# Side-chain replacements in a minibinder against a clostridial MarR family transcriptional regulator

Target sequence: MTNDNDRKLAESLDTLLRSITRWMKYIHRQQLVKADNLDITQKQYRVLCILEKNGPYKMSDLGEIVHTSYGSLTVMIDRLVDKNLVERCFLPEDRRVVMVKITPAGSQILKQYREDFLDLIEKNLERLNSEEKKRLQAAIDDIKSIVEENCNFLL

Starting binder sequence: DDPLDGVSVYTAIFIQHLFEPFKFIIALLSPGGKPTRAVLKLIRSLLNIAVKDDDGGEDKFKSDDDVDALEAIFSNPNDDIALDAFQRFVNA

Computed backbone of the complex, before any changes:
Amino acid sequence: MTNDNDRKLAESLDTLLRSITRWMKYIHRQQLVKADNLDITQKQYRVLCILEKNGPYKMSDLGEIVHTSYGSLTVMIDRLVDKNLVERCFLPEDRRVVMVKITPAGSQILKQYREDFLDLIEKNLERLNSEEKKRLQAAIDDIKSIVEENCNFLL
Amino acid sequence: DDPLDGVSVYTAIFIQHLFEPFKFIIALLSPGGKPTRAVLKLIRSLLNIAVKDDDGGEDKFKSDDDVDALEAIFSNPNDDIALDAFQRFVNA
């Protein structure tokens, strides 16, 4: 009863995952064509993302996350401070501890990259009609709900 | 020496966008949320699709060492460390 349905579901999932991966690759290639001069390097982008998510960080902790020597990280952070994308601050309870945090300008850079990517996805979705978009949204909501319920049960 | 030297911001963004769906696949298909080798081999095959210039090209990730690396990455509970390791792995 369920074994044949489970096999069919597994095959469908494998096909979907491969198709989505190819579609993401296609989107990425379009983004590369659109890209012009970049204000920040890949490493700077990564540092900004880390600080946005869980900052502020001590320099030593940040260096461990990005596998960068203290000296190289200092140069990178100096450049980001010069661009007003990050700033140094002190741990309130111990002013000897130097922390690094993202600024509103740094957060805006990340927001712009995220919006550019979403704009590109949105453009690609124009090929779908209104009913197809509704069906896609409902399918995505169902998948997210199923995963969230099962992740909670696996605690 | 540093595999991230010369990687564009947009390539880093793309790899970051693969990381979350791969975590989703592990959450969906792996008991207890711990990746199995079967699921990691699936992720390896998806990653090959993602990084190849040509669908007929040779796979970049072919070995059990690649599966071991993916296991270390996706078993790490710190997403910042795991994502950095993933970026380095993909671009190596």

All structures and binding effects described here were predicted by computation, and none was measured.

## 1. I49E

Against the starting design, the first template, the I49E variant tied on predicted affinity. In binder helix 2, I49 had rested against target R18, T21 and R22. Glutamate kept T21 and formed a salt bridge with R22, but lost R18 and the backbone hydrogen bond to target K25. Binder D55 also lost its bridge to K25, so gains and losses may have cancelled. I49 was retained.

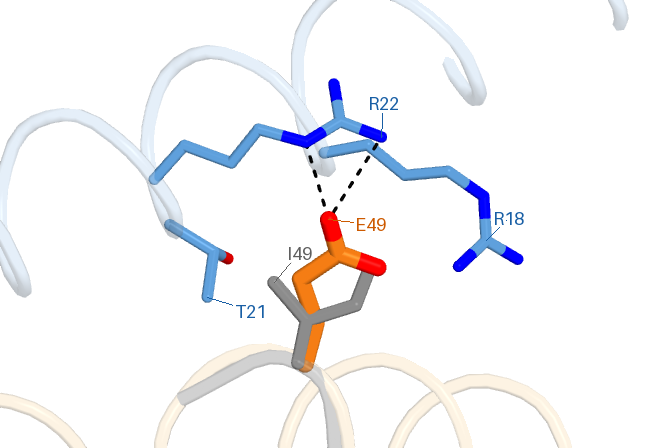
I49E beside target R18, T21 and R22, with the old side chain in gray, the new one in orange and target residues in blue. Throughout, dashed lines are the polar contacts of just the one model drawn; the text follows the consensus of the predictions, so the two can differ.

## 2. D80E

For D80E, the consequence was an improvement in predicted binding. In binder helix 4, aspartate had touched target I50 and hydrogen-bonded to N54 and Y57. Glutamate gave up Y57, kept the others and formed a salt bridge with target K53. Its extra methylene probably brought the negative charge within better reach of the lysine. This variant became the template.

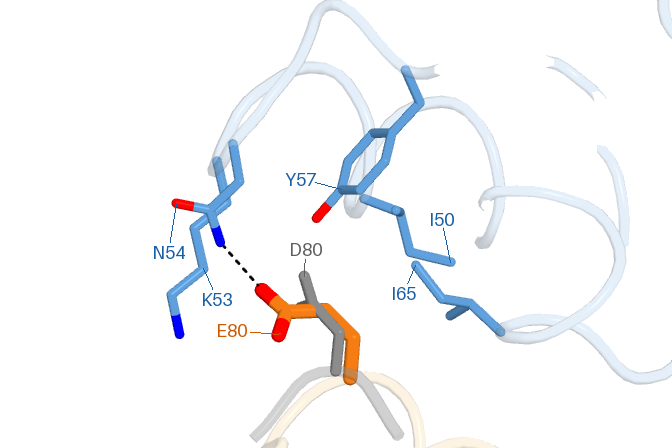
D80E with target I50, K53, N54, Y57 and I65.

## 3. K52S

The K52S variant kept the template's predicted affinity. This binder loop residue had held target K25 through a backbone hydrogen bond. Serine preserved it, adding a side-chain hydrogen bond to K25 and a backbone one to target R29. Such exposed bonds compete with water, which may explain their lack of benefit. The template was unchanged.

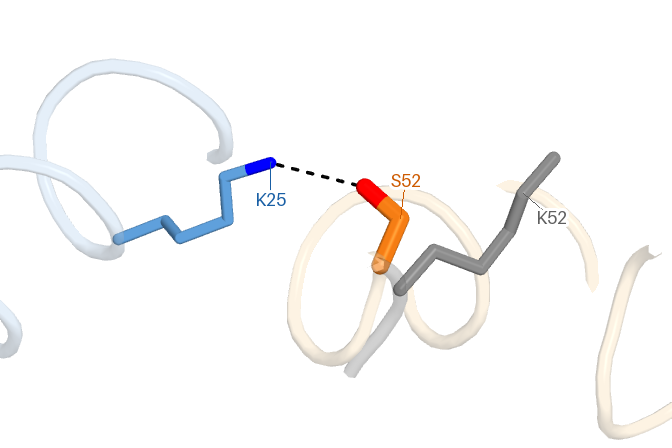
K52S next to target K25.

## 4. I13L

With I13L, predicted binding to the target got far worse. Both residues lay against target Y45 and Y113 from binder helix 1. Elsewhere, binder Y10 gained contact with target L38, and binder I81 lost target I65. These shifts hardly explained so large a drop. Isoleucine branches closer to the backbone than leucine, and that shape may have fitted the tyrosines better. I13 was kept.

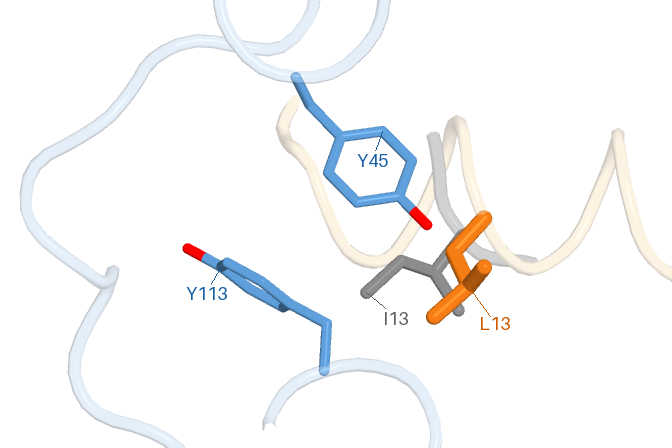
I13L with target Y45 and Y113.

## 5. P21F

On taking on P21F, the binder was expected to engage the target more strongly. Proline, in binder helix 1, had made no lasting contact, whereas phenylalanine settled against target L17, I20 and M24. The ring probably covered unused hydrophobic surface, and removing proline may also have steadied the helix. Binder Y10 gained a hydrogen bond to the backbone of target A35, although binder D84 and Q87 lost hold of target R46. D80E/P21F became the template.

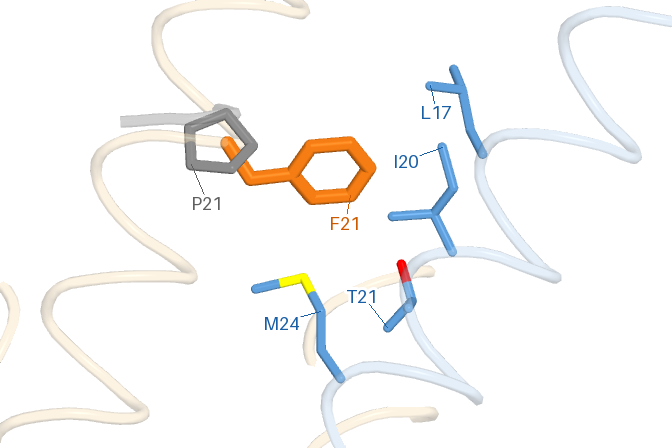
P21F with target L17, I20, T21 and M24.

## 6. A27D

Versus the template, A27D was predicted to be an equally good binder. Alanine, in binder helix 1, had met target C151 and L154, near the end of that chain. Aspartate only grazed C151, and binder L29 lost target L13. A charge suits such nonpolar partners poorly, so the tolerance suggested that this edge contributed little. A27 stayed.

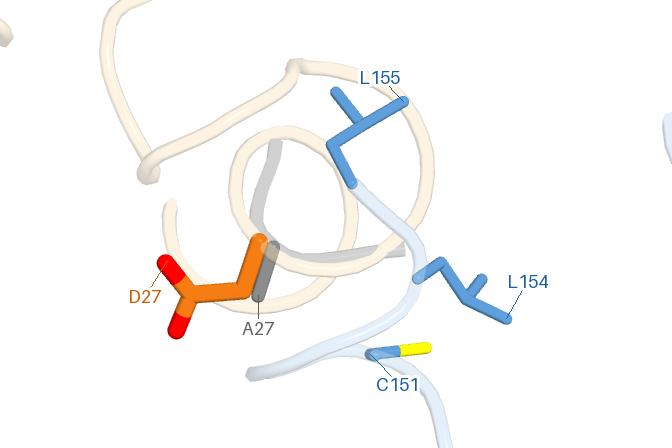
A27D near target C151, L154 and L155.

## 7. I49L

Against the template, the I49L variant was level in computed affinity. Leucine reproduced the contacts with target R18, T21 and R22 and the backbone hydrogen bond to K25, while binder A27 and L29 lost target L154 and L13, respectively. Branching seemed to matter less here than at binder position 13. The replacement was not adopted.

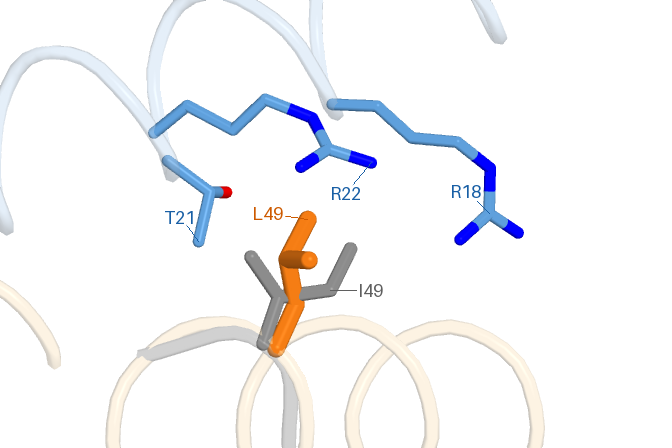
I49L with target R18, T21 and R22.

## 8. L83N

Under L83N, modelled binding held. Leucine, in binder helix 4, had leaned on target R46, while the more polar asparagine found no consistent partner. Binder D79 gained a salt bridge with target K53, and binder F24 lost target I143. The leucine contact was apparently either minor or compensated. The template kept L83.

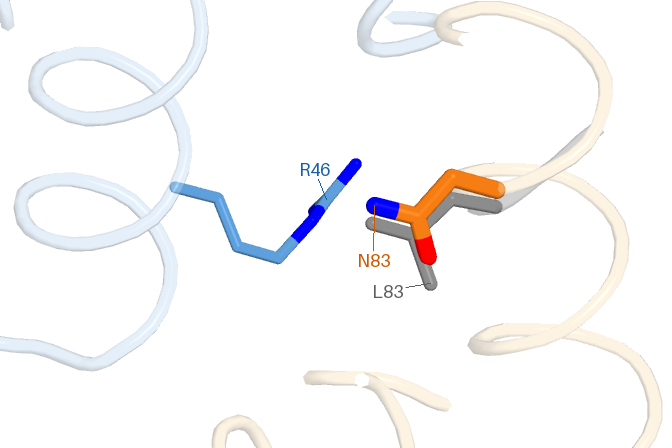
L83N beside target R46.

## 9. K52W

The K52W variant maintained the template's predicted affinity. Tryptophan preserved the binder loop's backbone hydrogen bond to target K25, but its large ring added no contact. With lysine, serine and tryptophan performing alike, this position appeared to act through its main chain. K52 remained.

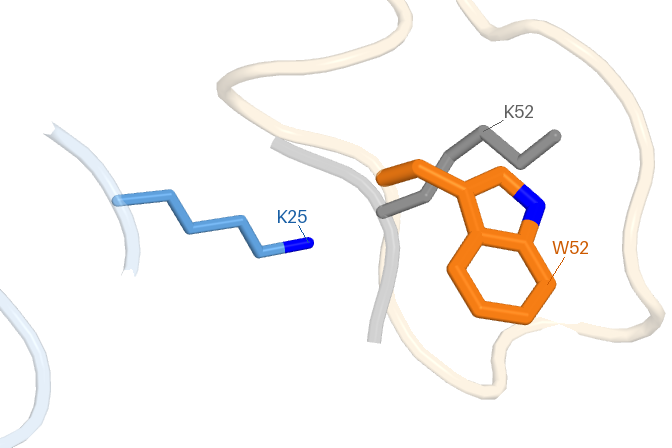
K52W next to target K25.

## 10. L4K

When it came to L4K, predicted binding stayed where it was. Leucine, in the binder's N-terminal loop, had only brushed target Q42 and K43, and lysine made no persistent contact. Binder D2 and D5 lost their salt bridges to K43, possibly disturbed by the added positive charge, and binder A12 lost Q42. Compensation may have come from binder D1, which gained a backbone hydrogen bond to target R79, and binder D84, which bridged to target R46 and touched I65. L4 was retained.

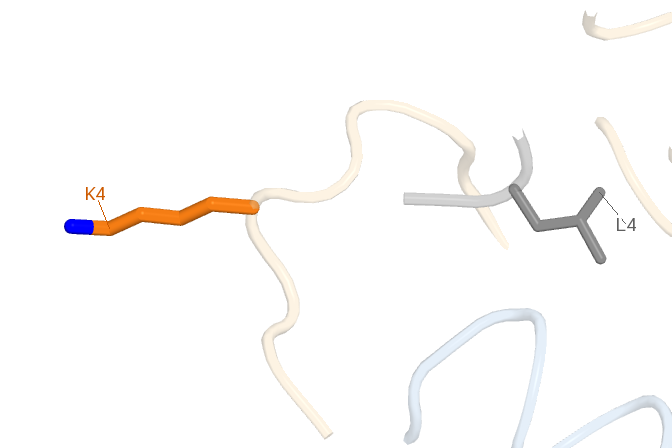
L4K, with the old binder laid onto the new pose and no target residue close enough to draw.

## 11. V9D

With V9D in place, the binder's engagement was predicted to be impaired. Valine, in binder helix 1, had nestled against target I40, Y45 and Y113. Aspartate kept only Y113, to which it also hydrogen-bonded, and binder Y10 lost its bond to target A35. New contacts from binder L4 and Q87 to target Q42 did not make up the deficit. Placing a carboxylate in this largely nonpolar site probably cost both packing and hydration. The template kept V9.

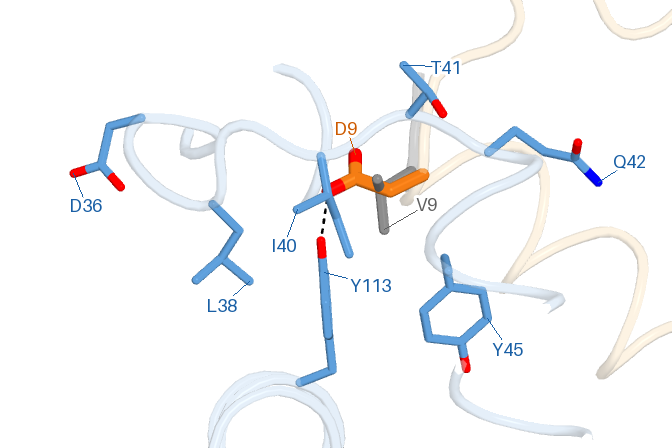
V9D with target D36, L38, I40, T41, Q42, Y45 and Y113.

## 12. Y10H

Versus the template, Y10H was computed to bind about equally well. From binder helix 1, tyrosine had contacted target Q31, L32, D36 and Y113 and hydrogen-bonded to the backbone of A35. The smaller histidine lost L32 and that bond but kept the rest, suggesting that a shorter ring sufficed. Y10 was left in place.

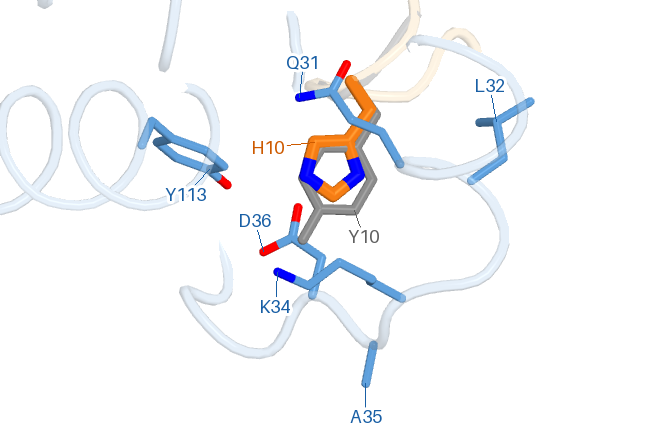
Y10H with target Q31, L32, K34, A35, D36 and Y113.

## 13. I49Q

Against the template, the I49Q variant tied on modelled affinity. Glutamine kept target T21 and the backbone hydrogen bond to K25, lost R22, and exchanged packing against R18 for a hydrogen bond to its backbone. This mixed surface seemed to accept nonpolar, acidic and neutral polar side chains alike. I49 again stayed.

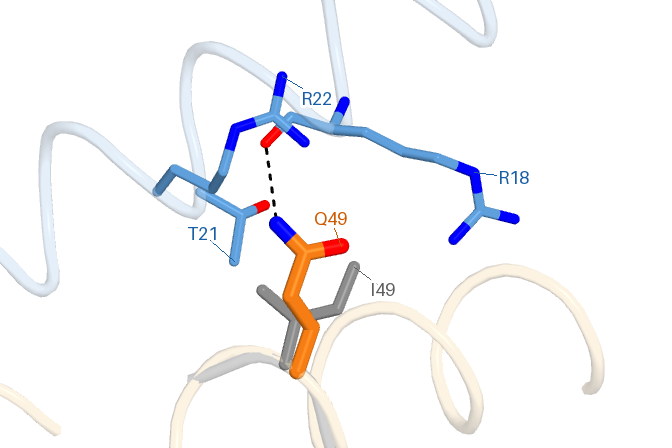
I49Q with target R18, T21 and R22.

## 14. K23R

For K23R, predicted binding held steady. Lysine, in binder helix 1, had no regular target partner, and arginine only skimmed target L154. Exchanging one positive side chain for another at the fringe presumably altered little. The template was unchanged.

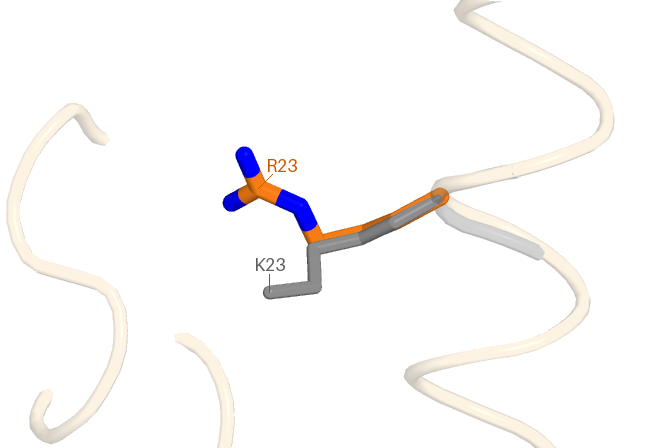
K23R, with no target residue close enough to draw.

## 15. I25L

The I25L variant kept the template's expected affinity. Both isomers touched target L17 from binder helix 1, which suggested that either shape could cover it. Binder E80 gained contact with target I50, while binder F24 and L29 lost target I143 and L13, respectively, without net effect. The replacement was not carried forward.

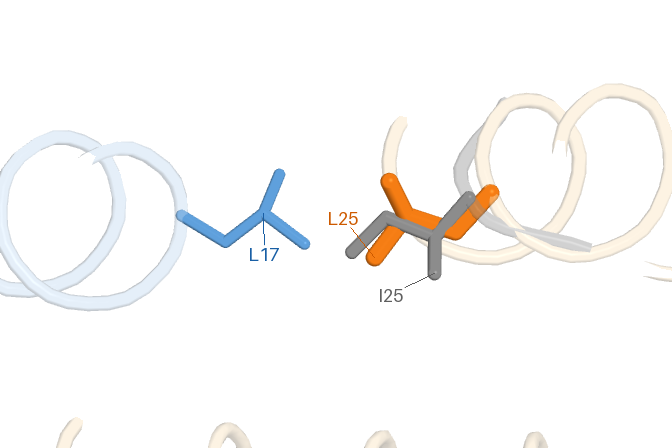
I25L beside target L17.

## What the target asked of a binder

The best design was D80E/P21F. It had a confidently modelled interface and was predicted to bind far better than the starting design.

Final binder sequence: DDPLDGVSVYTAIFIQHLFEFFKFIIALLSPGGKPTRAVLKLIRSLLNIAVKDDDGGEDKFKSDDDVDALEAIFSNPNDEIALDAFQRFVNA

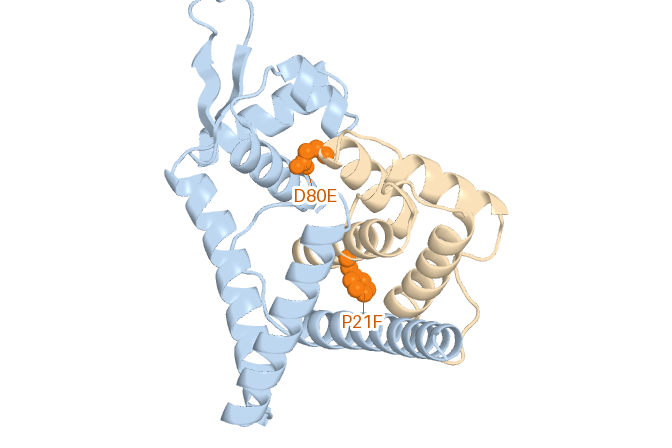
The whole final complex, with the target in pale blue, the binder in pale orange and the side chains that differ from the start as orange spheres.

The predictions favored a binder whose first helix presented well-fitted hydrophobic side chains: valine at position 9 against target I40, Y45 and Y113, isoleucine at 13 against the same tyrosines, and phenylalanine at 21 against target L17, I20 and M24. In helix 4, they favored glutamate over aspartate at binder position 80, which in the final model formed salt bridges with target R46 and K53. Binder F14, H17, F24 and L46 also lined the interface, but were never varied.

Binder positions 4, 10, 23, 25, 27, 49, 52 and 83 tolerated the replacements tried, and additional polar contacts at 49 and 52 brought no predicted gain. The predictions argued against an acidic side chain at position 9, against leaving the hydrophobic patch opposite position 21 uncovered, and above all against treating leucine as equivalent to isoleucine at position 13.